Side-chain substitutions in a nanobody against the toxin CcdB

The starting design is a nanobody modelled against the bacterial toxin CcdB. All structures and binding effects described here are inferred by computation, not observed in experiments.

Target sequence: MARFDVYRNEHAASSKRFPYLLSVQSELLEDLRTCVVIPLGKAATVSGKPMEKLMPAVTLDGDTWVMYTPELAAVPVAILRKRVGNLQDQRHAILGAIDFLFSGI

Starting nanobody: QVQLVESGGGLVQPGGSLRLSCAASGFSLSDASLYWVRQAPGKGPEWLSHMGFFMGTIKYTDSVKGRFTISRDNAKNTLYLQMNSLKPDDTAVYYCVALDFSEDPKRYWGQGTQVTVSS

Numbering runs sequentially along each chain, not by an antibody scheme. The nanobody uses its three variable loops, CDR1 to CDR3, and part of its framework. CDR1 and CDR2 gather around the target's Pro70 and Glu71, CDR3 reaches target Arg17 and the loop around Thr45, and the framework meets the target's C-terminus. Each trial is compared with the parent sequence, the best design up to that point.

The first trial changes threonine 57 to isoleucine, proline 105 to histidine and arginine 107 to tryptophan. Computed against the parent sequence, the set is negative for binding. Thr57 in CDR2 only grazes the target, whereas Pro105 and Arg107 in CDR3 make backbone hydrogen bonds with target Thr45. The variant has no reliable placement, so the responsible substitution is unknown.

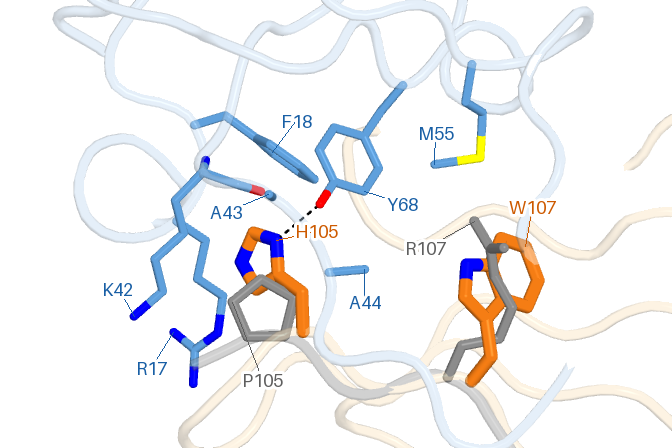
Proline 105 to histidine and arginine 107 to tryptophan near target Lys42, Ala44 and Tyr68, with old side chains gray, new ones orange and target residues blue. The close-ups each come from a single predicted structure, whose polar contacts are dashed; the text counts only contacts that most of the models share.

Tyrosine 35 to lysine, in CDR1, is likely a large setback. The tyrosine ring rests against target Met55 and Pro70, and the lysine variant cannot be positioned with confidence. A charged, flexible chain is probably a poor replacement on this nonpolar patch.

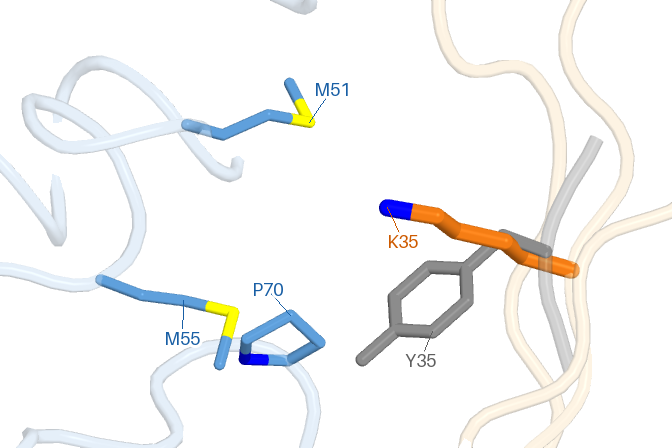
Tyrosine 35 to lysine, with target Met51, Met55 and Pro70.

Following glycine 52 to histidine, in CDR2, predicted affinity turns out much lower. Gly52 lies at the edge of contact with target Glu71, and no dependable complex emerges with histidine. There may be no room for a ring, or the loop may need glycine's conformational freedom.

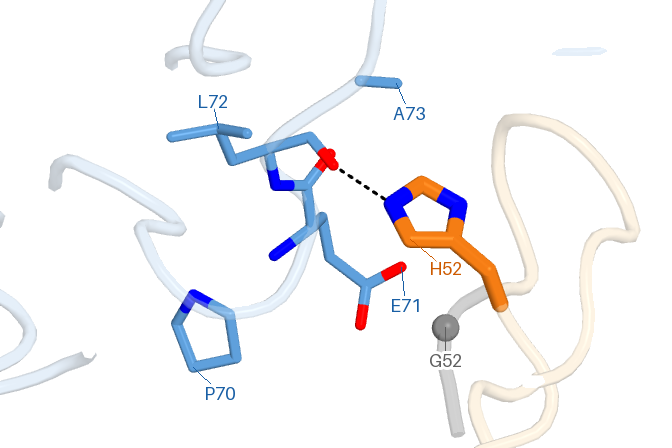
Glycine 52 to histidine, with target Pro70, Glu71 and Leu72.

With threonine 57 to serine, proline 105 to phenylalanine and arginine 107 to lysine in place, modelled binding is far weaker than for the parent sequence. Its geometry is uncertain too. Serine and lysine are conservative replacements, which casts suspicion on the bulky ring replacing Pro105 beside target Ala44, though nothing here isolates it.

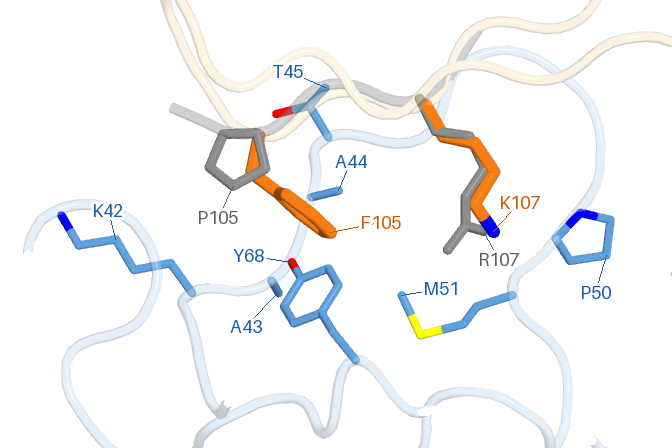
Proline 105 to phenylalanine and arginine 107 to lysine, overlaid on the parent complex near target Ala44, Thr45 and Met51.

If phenylalanine 101 to leucine is engineered into CDR3, the target is expected to find the nanobody a much looser partner. Phe101 lies against target Arg17, Phe18 and Tyr68, and the leucine variant finds no settled position. A flat ring may suit these aromatic and guanidinium groups better than a branched chain does.

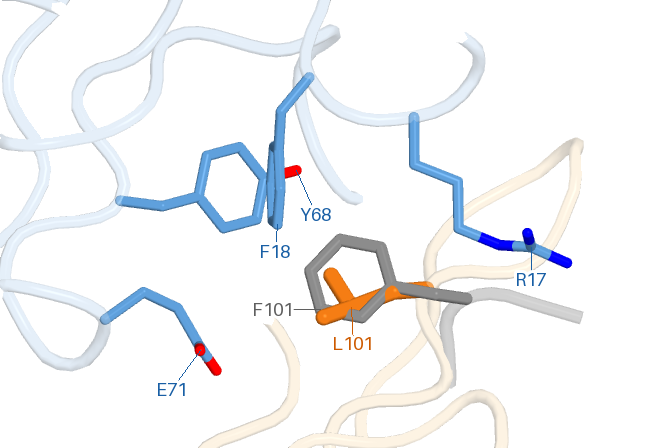
Phenylalanine 101 to leucine, with target Arg17, Phe18 and Tyr68.

Introducing lysine 59 to leucine, serine 102 to lysine and aspartate 104 to leucine decreases predicted affinity and leaves the binding mode unresolved. Lys59 in CDR2 hydrogen bonds to the backbone of target Pro70 and Leu72, which a leucine side chain cannot do. The CDR3 substitutions add positive charge near target Arg17 and remove negative charge near target Lys42. Any of these could contribute.

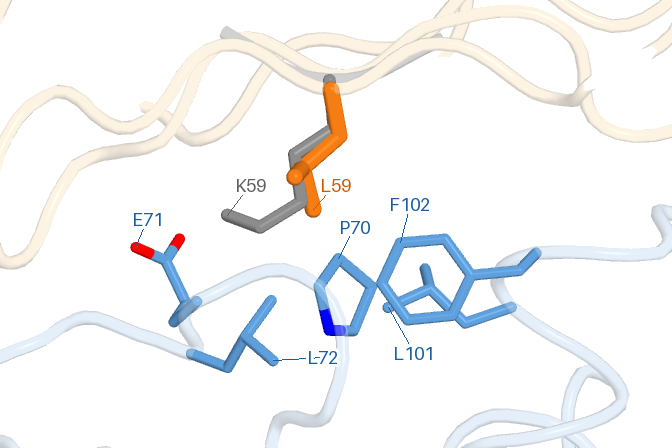
Lysine 59 to leucine, with target Pro70, Leu72 and Leu101.

The next trial combines serine 33 to aspartate, phenylalanine 101 to tyrosine and arginine 107 to phenylalanine. The computed effect on binding is strongly negative, with no trustworthy arrangement of the partners. Ser33 in CDR1 hydrogen bonds to target Glu71, so aspartate could bring like charges together, but the two CDR3 substitutions may share the responsibility.

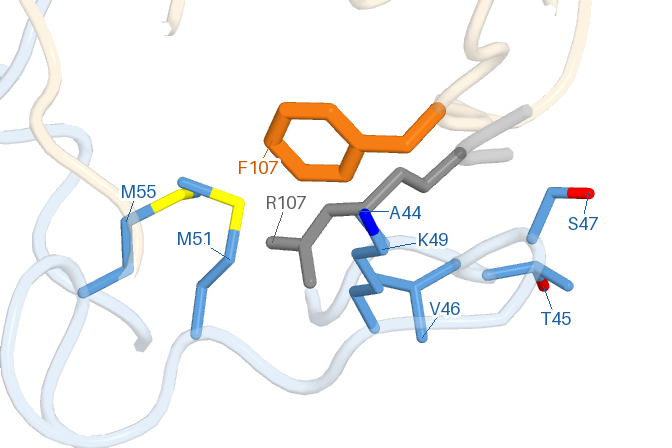
Arginine 107 to phenylalanine, with target Thr45, Ser47 and Met51.

Phenylalanine 53 to leucine, in CDR2, is likely a large improvement. Leucine gives up contact with target Phe18 but still touches Arg17 and keeps the backbone hydrogen bond to Glu71. Elsewhere, the nanobody's Asp31 gains a salt bridge with target Arg17, and its Lys59 settles against target Pro70. The smaller hydrophobic side chain may leave room for that ion pair. This variant becomes the parent sequence.

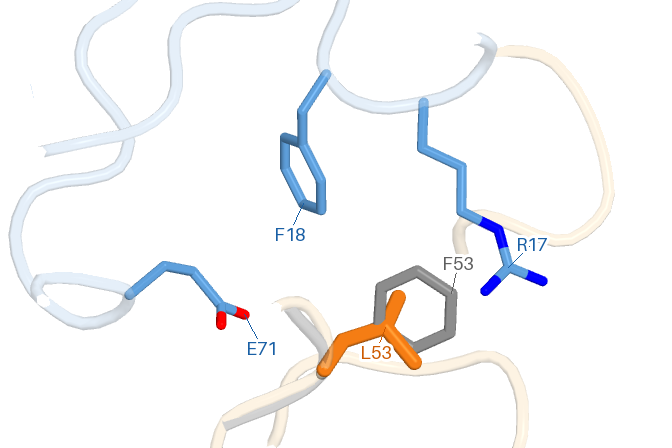
Phenylalanine 53 to leucine, with target Arg17, Phe18 and Glu71.

After proline 105 to leucine, computed affinity turns out far lower. Pro105 nestles against target Lys42 and Ala44 while bonding to the Thr45 backbone, and the leucine variant has no convincing fit. Proline's compact, rigid ring probably shapes CDR3 for this contact, which would also account for the results with histidine and phenylalanine here.

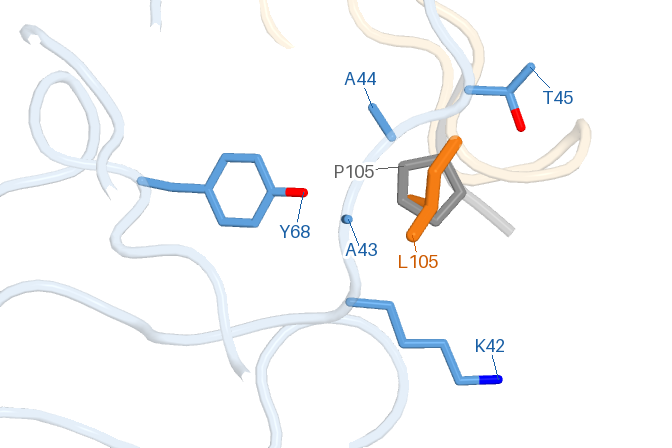
Proline 105 to leucine, overlaid on the parent complex near target Lys42, Ala44 and Thr45.

With phenylalanine 54 to arginine, methionine 55 to phenylalanine and tyrosine 108 to glutamine in place, predicted binding is much weaker, and the complex is poorly defined. Phe54 in CDR2 occupies a largely hydrophobic pocket that includes target Phe18, Leu21, Val37, Pro39 and Val75. Placing a charge there is the likeliest cause, although the nanobody's Met55 also touches target Ala73 and Val75. Tyr108 in CDR3 is peripheral.

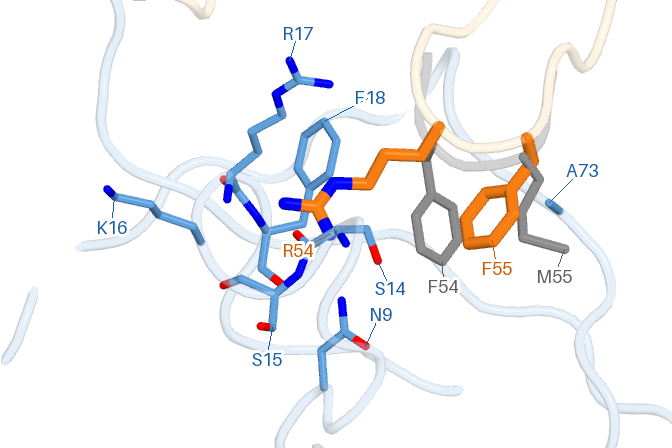
Phenylalanine 54 to arginine and methionine 55 to phenylalanine, overlaid on the parent complex near target Ser14, Phe18 and Ala73.

If methionine 55 to leucine, phenylalanine 101 to leucine and lysine 106 to histidine are combined, the model predicts a far looser partner for the target. Leu55 no longer reaches target Val75, Leu101 loses target Tyr68, and the salt bridge from the nanobody's Asp104 to target Lys42 disappears. His106 in CDR3 gains contact with target Thr45, apparently too little to compensate.

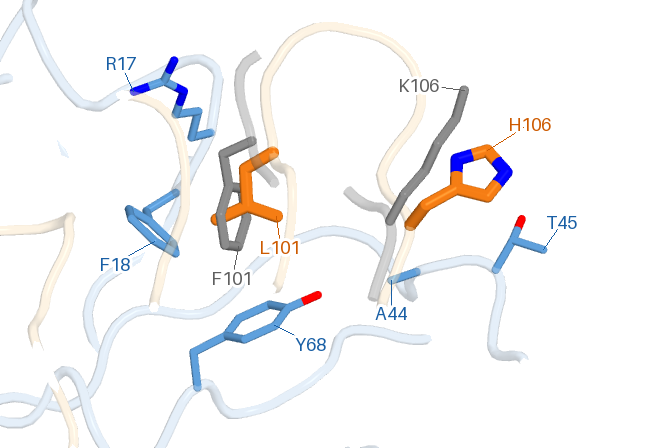
Phenylalanine 101 to leucine and lysine 106 to histidine, with target Arg17, Phe18, Thr45 and Tyr68.

Introducing leucine 53 to valine, serine 102 to glutamate and proline 105 to isoleucine sharply decreases expected affinity, and the nanobody cannot be placed reliably. Ser102 has no persistent contact to lose in this parent sequence. Removing Pro105 from beside target Ala44 may be explanation enough, given the result with leucine alone, so little is learned about the other substitutions.

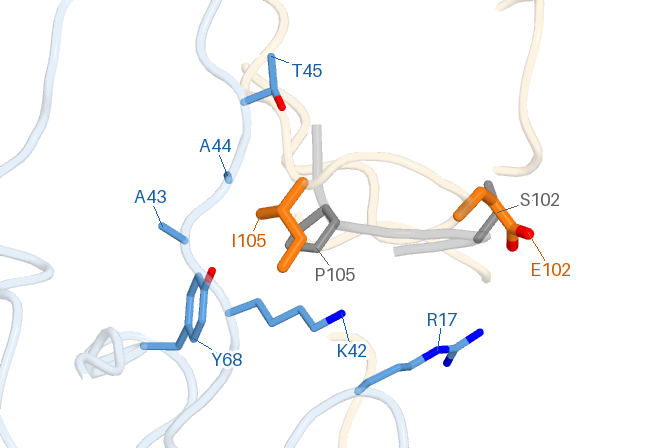
Proline 105 to isoleucine and serine 102 to glutamate, overlaid on the parent complex near target Arg17, Lys42 and Ala44.

Another trial makes leucine 53 to tryptophan, phenylalanine 54 to threonine and leucine 99 to methionine. The computed result is strongly negative for binding, without a well-defined complex. Tryptophan may crowd target Arg17, and threonine is probably too small to fill the pocket around target Leu21. Position 99 in CDR3, which touches target Met55 and Tyr68, cannot be judged separately.

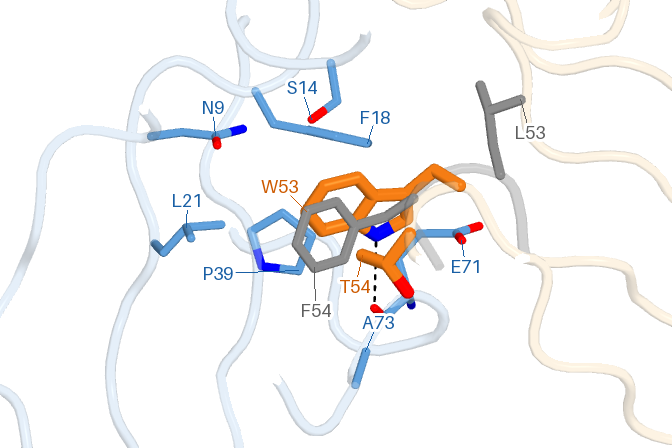
Phenylalanine 54 to threonine and leucine 53 to tryptophan, with target Phe18, Leu21, Pro39 and Glu71.

Phenylalanine 101 to leucine, now tested alone in the Leu53 background, is likely a major setback. Leucine still touches target Arg17, Phe18 and Tyr68 and keeps the backbone hydrogen bond to Arg17. Only a distant contact, from framework Thr61 to target Ser103, is lost. The contacts do not explain so large an effect, though the preference for phenylalanine holds in both backgrounds.

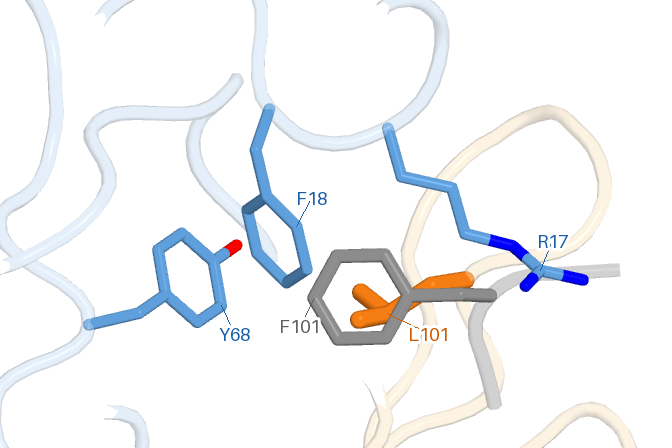
Phenylalanine 101 to leucine in the Leu53 background, with target Arg17, Phe18 and Tyr68.

Following leucine 53 to glutamine, phenylalanine 54 to leucine and methionine 55 to glutamate, modelled affinity turns out much lower, with no secure placement. Together these substitutions make the tip of CDR2 more polar, shrink the side chain in the pocket, and put a charge beside target Ala73 and Val75. Each plausibly suits this nonpolar surface poorly.

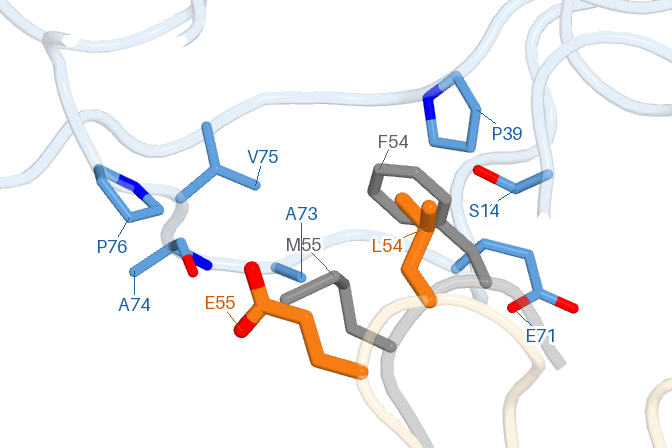
Phenylalanine 54 to leucine and methionine 55 to glutamate, with target Pro39, Glu71, Ala73 and Val75.

With tyrosine 35 to phenylalanine, leucine 53 to valine and lysine 106 to tyrosine in place, predicted binding is stronger than for the parent sequence. Phe35 keeps target Met55 and Pro70 and adds Met51, suggesting that the ring matters more than the hydroxyl. Val53 trades target Arg17 for Phe18, Tyr106 leans on target Thr45, and the framework gains contacts with target Gly48 and Lys49. No substitution can be credited alone, and all three are carried forward.

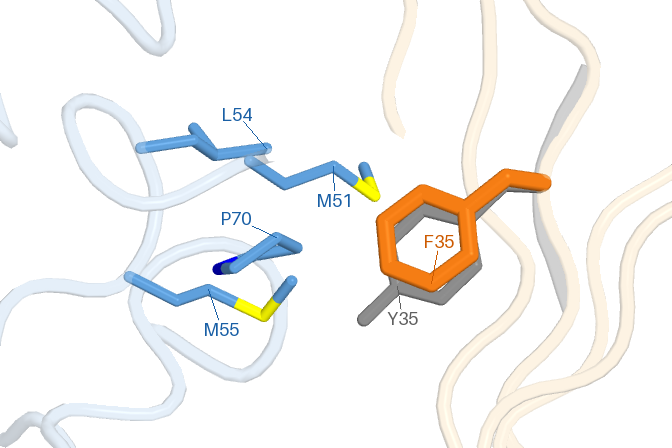
Tyrosine 35 to phenylalanine, with target Met51, Met55 and Pro70.

If leucine 99 to isoleucine, tyrosine 106 to lysine and arginine 107 to glutamate are engineered in, the target is expected to find the nanobody a tighter partner. Ile99 retains target Met55 and Tyr68, while the restored Lys106 only brushes the target. Glu107 keeps target Val46 and the backbone bond to Thr45 but loses Ser47, Lys49 and Met51. Framework Gln39 and Pro45 also release target Lys49, whereas Thr61 gains hydrogen bonds to the backbone of target Phe102, Ser103 and Gly104. The local contacts do not explain the gain, which may reflect a shift toward the target's C-terminus. This becomes the parent sequence.

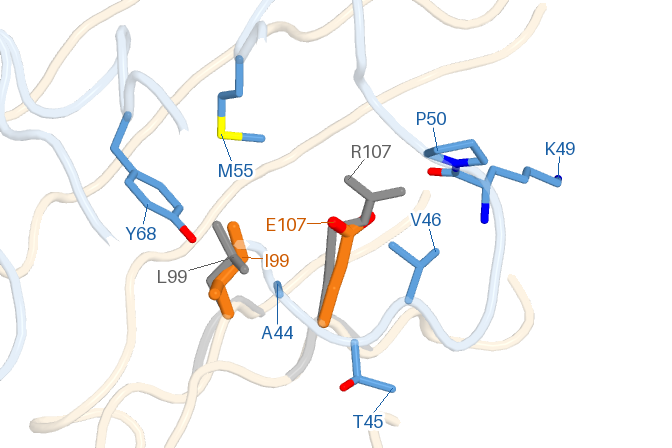
Arginine 107 to glutamate and leucine 99 to isoleucine, with target Thr45, Val46, Met55 and Tyr68.

Introducing serine 33 to threonine, phenylalanine 35 to leucine and lysine 59 to arginine greatly decreases computed affinity. Thr33 preserves the hydrogen bond to target Glu71, but Leu35 loses target Met55 and Pro70, and Arg59 loses both its hydrogen bond and its packing with target Pro70. Framework Trp47 and Thr61 also lose hydrogen bonds near the target's C-terminus. A weakened hold around Pro70 is a reasonable inference, and the parent sequence is retained.

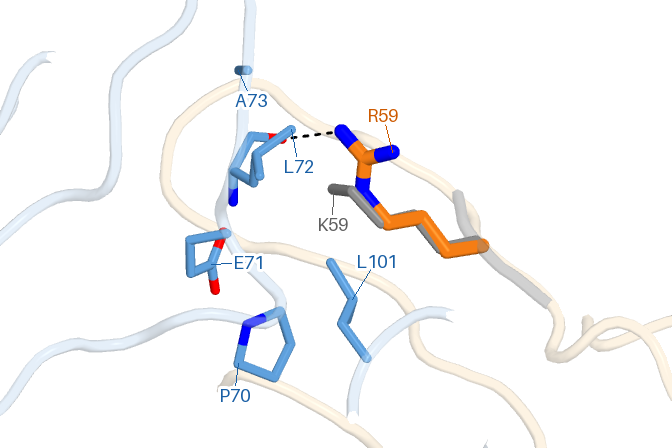
Lysine 59 to arginine, with target Pro70, Leu72 and Leu101.

The best design overall carries tyrosine 35 to phenylalanine, phenylalanine 53 to valine, leucine 99 to isoleucine and arginine 107 to glutamate. Its interface is confidently modelled, and its predicted binding is far better than that of the starting design.

Final nanobody: QVQLVESGGGLVQPGGSLRLSCAASGFSLSDASLFWVRQAPGKGPEWLSHMGVFMGTIKYTDSVKGRFTISRDNAKNTLYLQMNSLKPDDTAVYYCVAIDFSEDPKEYWGQGTQVTVSS

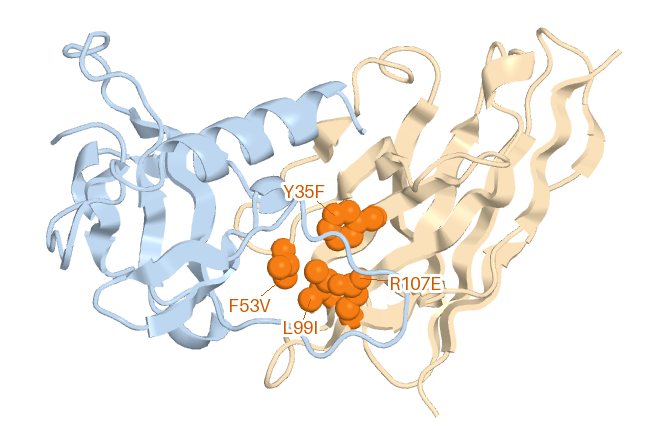
The whole final complex, with the target pale blue, the nanobody pale orange and side chains that differ from the start as orange spheres.

Against CcdB, the predictions favor aromatic rings at nanobody position 35, against target Met55 and Pro70; at 54, in the pocket around target Leu21; and at 101, beside target Arg17, Phe18 and Tyr68. They favor a smaller hydrophobic residue at 53, glycine at 52 and proline at 105. The best model also keeps the nanobody's Ser33 and His50 bonded to target Glu71, its Lys59 to the backbone of target Pro70 and Leu72, and its Trp47 and Thr61 to the target's C-terminal backbone. Its Asp31 and Asp104 pair with target Arg17 and Lys42. The clearest things to avoid are lysine at 35, bulk at 52, leucine at 101 and replacing Pro105. Charged or smaller residues at 54 and 55 also look unfavorable, though that evidence comes only from combined substitutions.